# Designing a minibinder for a HesB/YadR/YfhF-family protein

The target, a HesB/YadR/YfhF-family protein from Actinomycetes, posed a double chemical problem. Its strand edges offered backbone groups in need of hydrogen-bond partners, while the same site mixed greasy side chains with charged ones.

Target sequence: MLTISESAAEVIKLVLVGGDSSEGSGLRIAPAGDGLQASIASAPEATDQVVEASGIRVFLEEQVAQLLDDKTLDAERDANGELALAVRD

Starting 70-residue minibinder: QKKKSKGVYFFLYLPIGEDEALPSFNYIEDGEVLTDSVKVNRKEKNIDEIYERHKKEFKEKVEEWKKKRQ

Backbone model:
Amino acid sequence: MLTISESAAEVIKLVLVGGDSSEGSGLRIAPAGDGLQASIASAPEATDQVVEASGIRVFLEEQVAQLLDDKTLDAERDANGELALAVRD
Amino acid sequence: QKKKSKGVYFFLYLPIGEDEALPSFNYIEDGEVLTDSVKVNRKEKNIDEIYERHKKEFKEKVEEWKKKRQ
């Protein structure tokens, strides 16, 4: 199962608020082209894995859930102070 | 007001083989997303510099994308 750090959960809250999202919304990670896309979803798809942390939800597309198993979603800041989310081992 | 960046970057580093990875770059602002990816050799001795260069290039694309969304 993907682990979501406290700092990542805080960043995801900001994303959801900025997107004017409804209750039950979450950050969905799914395949897009040859890579992975993160987007705001109002609900999980039927086969998504739902990961909850600190009052937010992340929805993982079925294959993505396997790829991110035992990984950690974390927050980082660059030299300009900009927030980013990244997956780590 | 929409002055400063209100979006968040999302970087997904995805190994796809012993020597290959497919970093995926996302920027999410106001419910819209810009996505890009690039294949890299994760065993290269300067892989950290290569990855940082691709991140910088993506950030430049984000700034251009923001201008077009007006």

All structures and binding effects here were computed, not measured. Mutations always refer to the binder, and target residues are identified as such.

## 1. F10G and S24W

Think of F10G with S24W as a large predicted downgrade to binding. In the starting design, F10 nestled among target L27, I29, A38, L73 and L85, and S24 hydrogen-bonded to the backbone of target L36. The candidate could not be placed reliably; losing either the ring or the hydroxyl might have been responsible.

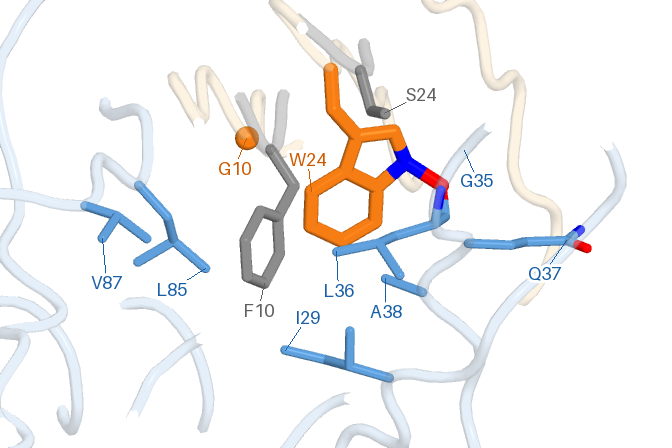
F10G and S24W near target I29, L36 and L85, with old side chains gray, new ones orange and target residues blue. These views use one predicted model apiece and draw its polar contacts as dashes; the text follows the consensus of the predictions, so the two can differ.

## 2. Y9V, F10G and L12M

The Y9V, F10G and L12M candidate, built from the working design, was predicted to bind far more weakly. Y9 had rested against target E82 and A84, and L12 against target L36 and V87. No dependable arrangement emerged. Removal of the F10 ring was again a suspect, though not isolated.

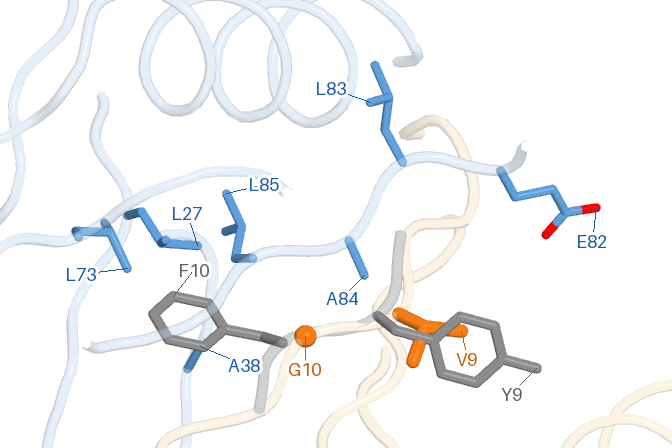
Y9V and F10G near target L27, E82, A84 and L85.

## 3. I28D and K59E

From what the model said, I28D with K59E likely diminished binding severely. I28 had leaned on target A38, and K59 had formed a salt bridge with target D78. The new complex was unresolved, but one acid plausibly spoiled a nonpolar contact while the other turned attraction into repulsion.

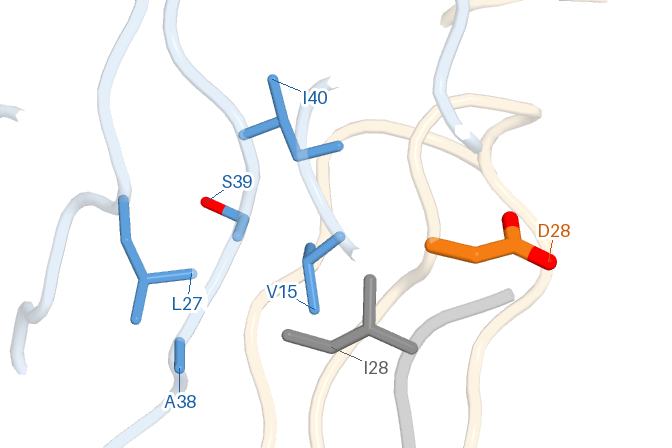
I28D laid onto the earlier pose, near target A38 and I40.

## 4. L12I

L12I amounted to a neutral mutation for predicted binding. Isoleucine, leucine's isomer, kept the contacts with target L36 and V87. Elsewhere, Y9 let go of target A84 and L14 of target L36. The working design stayed unchanged.

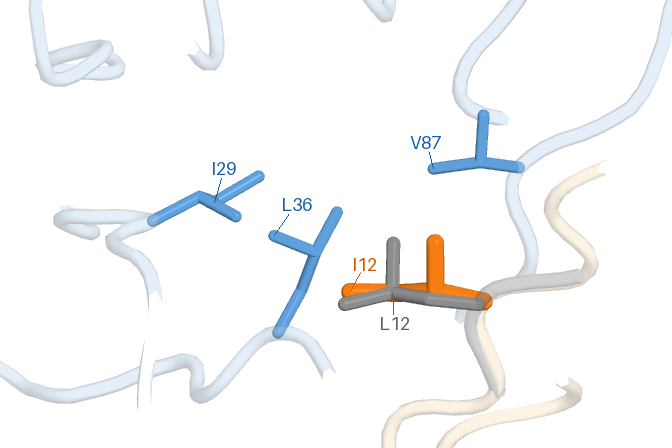
L12I beside target I29, L36 and V87.

## 5. F11R

The F11R candidate came out as a much weaker binder in the prediction. F11 had covered target A84 while its backbone paired with target L85. With arginine, the binder's placement became uncertain. Arginine can make the same backbone bonds, so the flat, nonpolar ring probably mattered.

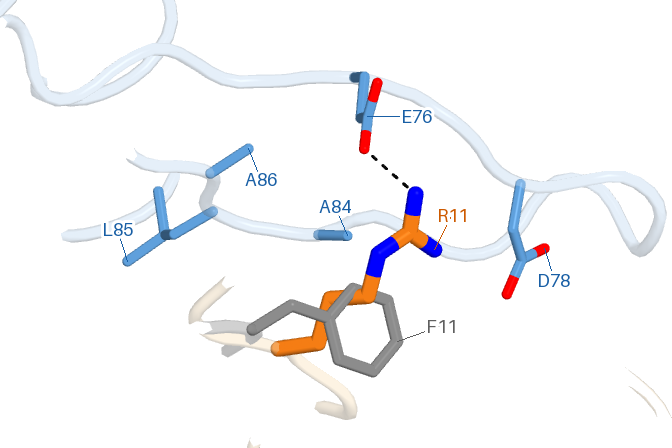
F11R near target E76, D78, A84 and L85.

## 6. F10K

According to the model, F10K likely cut binding sharply. No trustworthy complex formed. This mutation isolated position 10, and burying a charge among the target's leucines and isoleucine would be costly, suggesting that the pocket needed a hydrophobic occupant.

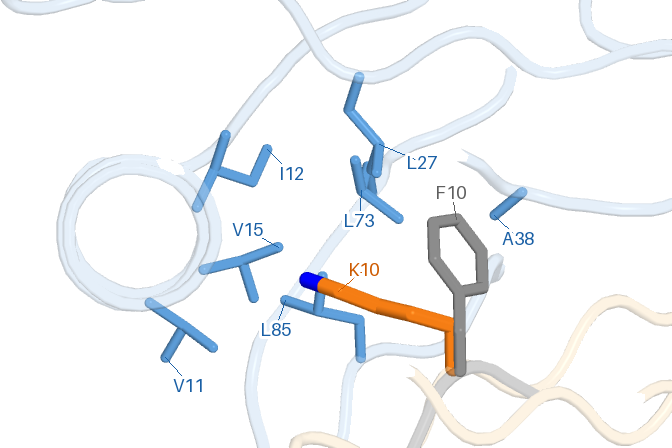
F10K laid onto the earlier pose, among target L27, A38, L73 and L85.

## 7. Y9V, F10Y and S37L

Think of Y9V, F10Y and S37L together as a major predicted setback. S37 had only grazed target D34 and G35, whereas Y9 and F10 sat firmly in the interface. The candidate found no convincing position. Tyrosine's hydroxyl may have suited the greasy pocket poorly, but the other mutations clouded that reading.

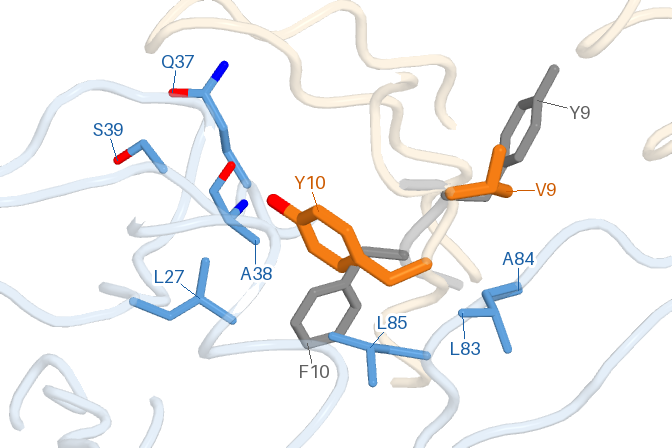
F10Y and Y9V laid onto the earlier pose, near target L27, A38, A84 and L85.

## 8. Y9F and I28D

Adding Y9F and I28D to the working design gave a far weaker predicted binder, with no reliable geometry. Y9F removed only a hydroxyl from the ring beside target E82 and A84. I28D, which charged the side chain facing target A38, seemed the likelier cause, though it was never tested alone.

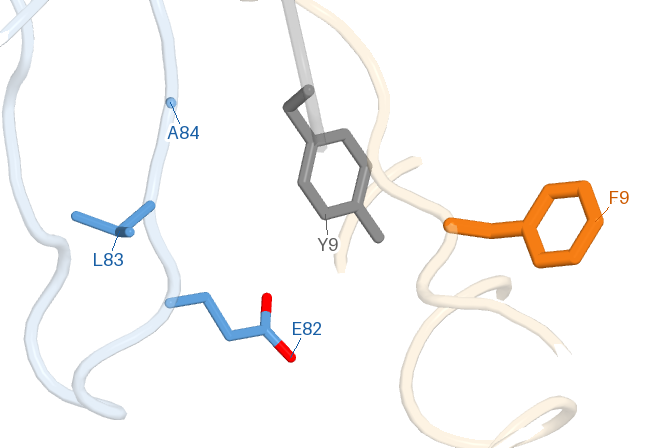
Y9F laid onto the earlier pose, near target E82, L83 and A84.

## 9. L12I and P15I

By the model's account, L12I with P15I likely enhanced binding. I12 retained target L36 and V87, and F10 newly reached target V87. Position 15 made no lasting contact before or after. Since L12I alone had been neutral, P15I probably contributed, perhaps because replacing proline made the strand more regular. This became the working design.

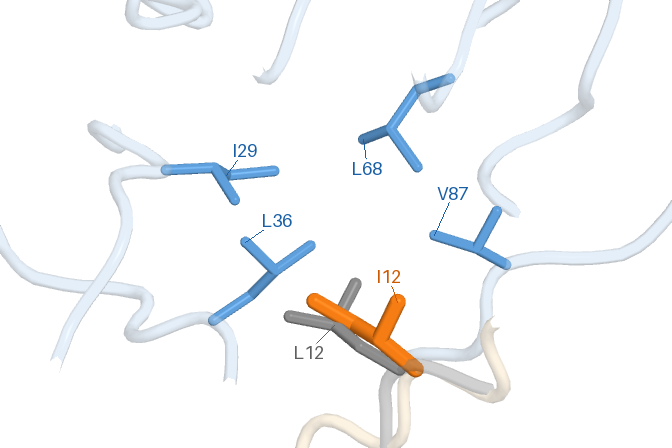
L12I near target I29, L36, L68 and V87.

## 10. F11Y, L14F and S37E

F11Y, L14F and S37E added up to a steep downgrade in predicted binding. Y11 preserved the contact with target A84 and the backbone bonds to target L85 and V87, and F14 still met target L36. E37 gained hydrogen bonds to the backbone of target D34 and G35, and K59 gained a salt bridge with target E82. However, E37 also brought its negative charge close to target D34, a possible reason why extra contacts did not help.

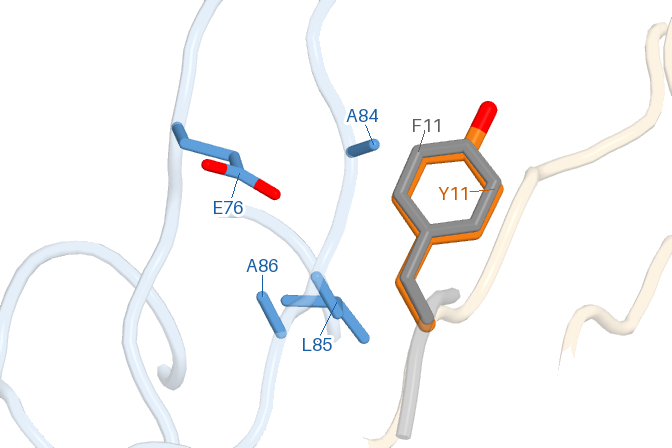
F11Y beside target E76, A84 and L85.

## 11. G31L

The G31L candidate was computed to bind far more weakly than the working design. G31, in a loop, had merely brushed target G19 and I40. With leucine the complex lost definition, perhaps because the loop needed glycine's small size or backbone freedom.

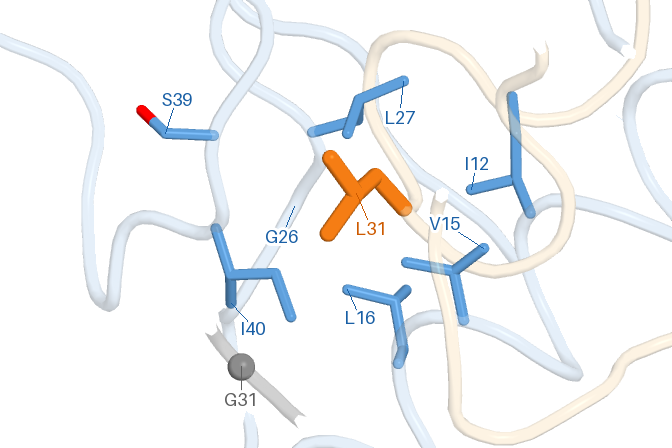
G31L laid onto the earlier pose, near target V15, L27 and I40.

## 12. A21F and N26A

From what the model said, A21F with N26A likely weakened binding greatly. A21 had no regular target partner, but N26 had hydrogen-bonded to the backbone of target L36 and A38 and lain against target Q37. No credible placement remained. Losing the asparagine amide was a plausible cause, though not separable from A21F.

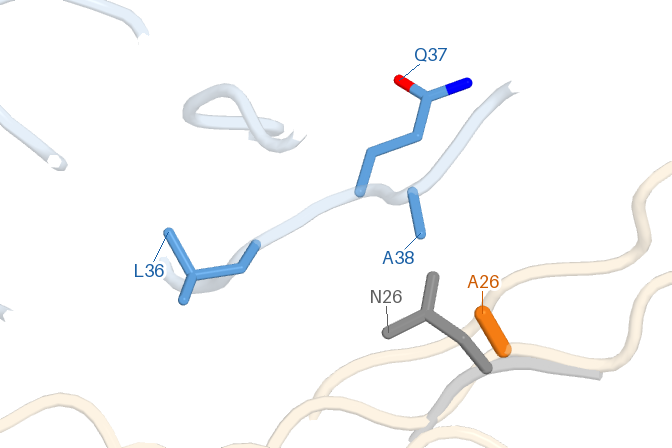
N26A opposite target L36, Q37 and A38.

## 13. G31P

Think of G31P as a heavy loss for predicted binding. The model could not settle on a complex. Glycine's faint contacts with target G19 and I40 explained little, but proline, like leucine, adds bulk and restricts the backbone angles that glycine can reach.

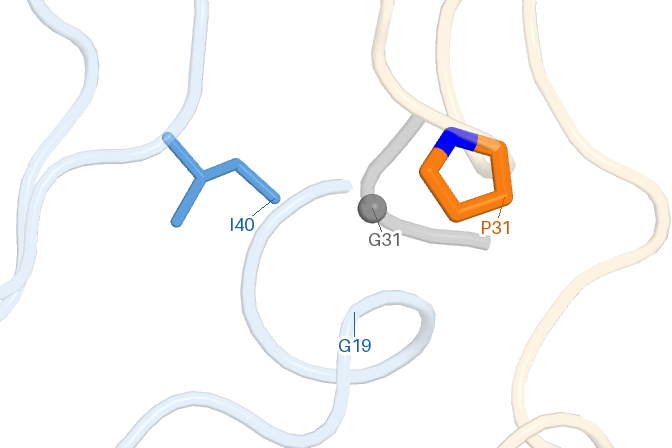
G31P laid onto the earlier pose, near target G19 and I40.

## 14. K6P, S24N and D30E

Built from the working design, the K6P, S24N and D30E candidate was much the weaker predicted binder and had no well-defined position. K6 had made no persistent contact, and D30 had skimmed target G18 and G19. Asparagine may have been too long to reproduce the S24 hydrogen bond to target L36, although either loop mutation could have contributed.

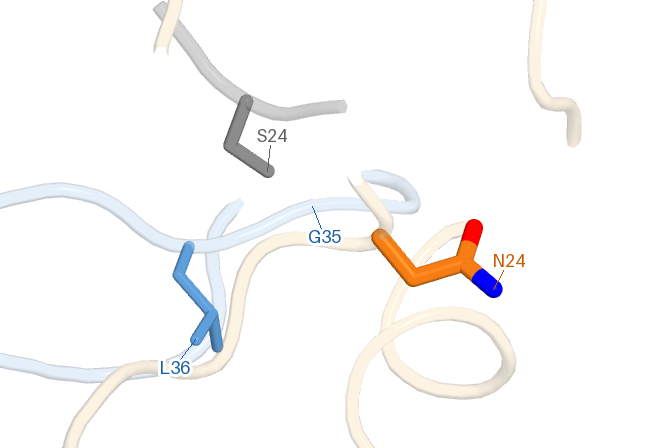
S24N laid onto the earlier pose, beside target G35 and L36.

## 15. I12M

In the model's view, I12M likely diminished binding. Methionine kept target L36 but traded target V87 for target I29. Because leucine and isoleucine had performed alike, this spot seemed to prefer a branched side chain to a long, flexible one.

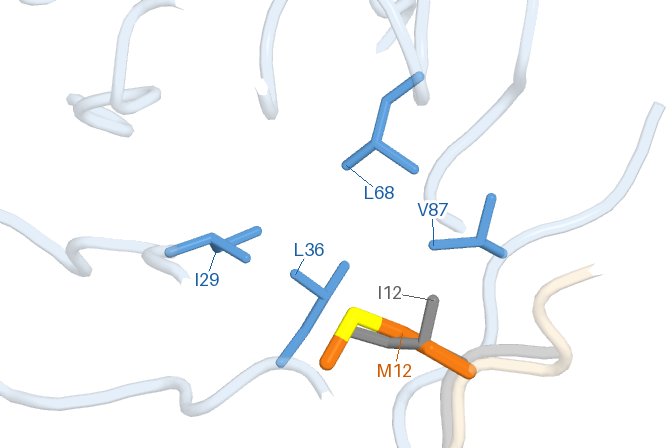
I12M among target I29, L36 and V87.

## 16. P23F

P23F counted as a large predicted upgrade to binding. Neither residue held a target contact, so the effect appeared indirect. Y13 gained packing against target R88 and a backbone bond to target D89. L14 moved from target L36 to target L68, and I12 released target V87. Replacing a strand proline may have let the binder's sheet settle differently. The candidate became the working design.

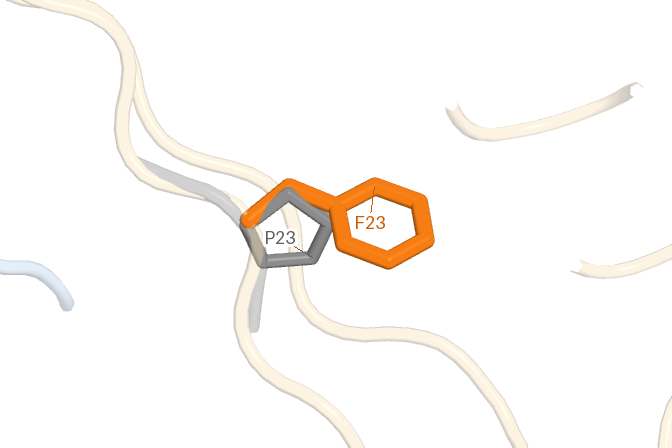
P23F, with no target residue close enough to be drawn.

## 17. F11W, D30P and D48E

The F11W, D30P and D48E candidate was predicted to be the stronger binder. W11 kept target A84 and the backbone pairing, and its larger ring reached target E76. Where D30 had only brushed target G18, P30 pressed against target G19 and I40. E48 preserved the salt bridge with target R88. The added packing may have explained the gain, but no mutation was isolated. All three were carried forward.

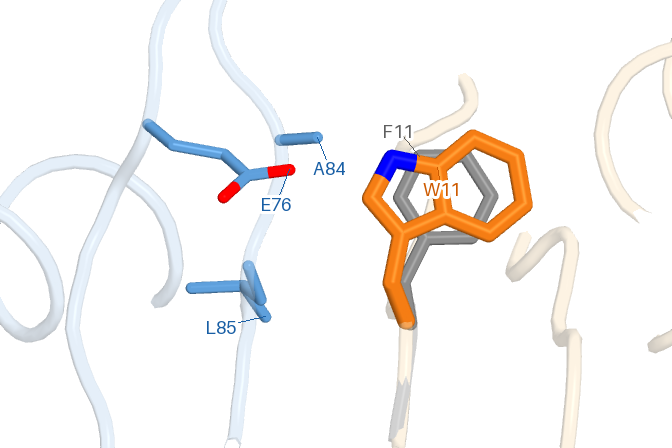
F11W beside target E76, A84 and L85.

## 18. F10L and L14Y

From what the model said, F10L with L14Y likely reduced binding drastically. L10 held target L27 and L85 but lost target I29, A38, L73, A86 and V87. Y14 kept target L67 and L68, exchanged target K71 for target V87, and hydrogen-bonded to the backbone of target L67. Y13 lost its hold on target R88 and D89, and I15 its backbone bond to target D89. An underfilled pocket was a plausible cause, though L14Y could also have disturbed the strand.

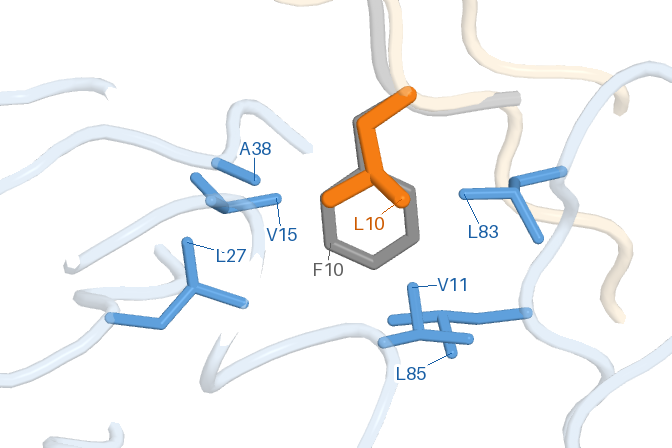
F10L near target L27, A38 and L85, with the old binder laid onto the new pose.

## What the target wants from a binder

Candidate 17 was the best overall, carrying F11W, L12I, P15I, P23F, D30P and D48E. It was predicted to bind far better than the start, with a confidently modelled interface.

Final sequence: QKKKSKGVYFWIYLIIGEDEALFSFNYIEPGEVLTDSVKVNRKEKNIEEIYERHKKEFKEKVEEWKKKRQ

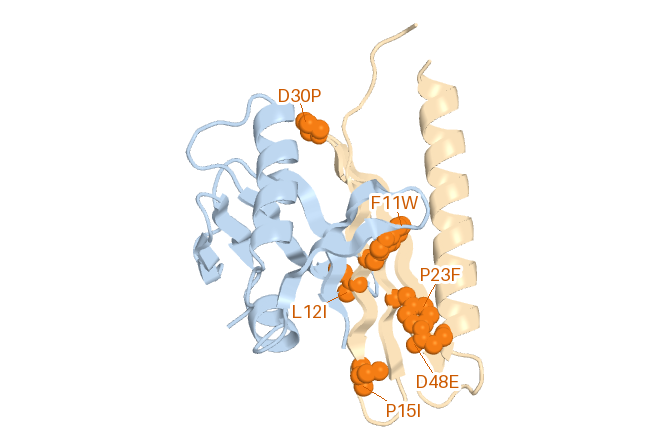
The final complex, with the target pale blue, the binder pale orange and side chains that differ from the start as orange spheres.

The predictions favored a binder strand whose backbone, at positions 9, 11, 13 and 15, paired with target L85, V87 and D89. Along it, they favored phenylalanine in the hydrophobic pocket at 10, phenylalanine or tryptophan at 11, and a branched aliphatic residue at 12. L14 covered target L67 and L68.

On the second strand, the favored designs kept small polar S24 and N26 for the target backbone at L36 and A38, and nonpolar I28 against target A38 and I40. P30 added packing, while E48 and K55 complemented target R88 and E76.

The predictions disfavored charge at 10 or 11, methionine at 12, and replacement of G31. Less certainly, they argued against shrinking F10, placing acids at 28 or 37, and keeping the strand prolines at 15 and 23.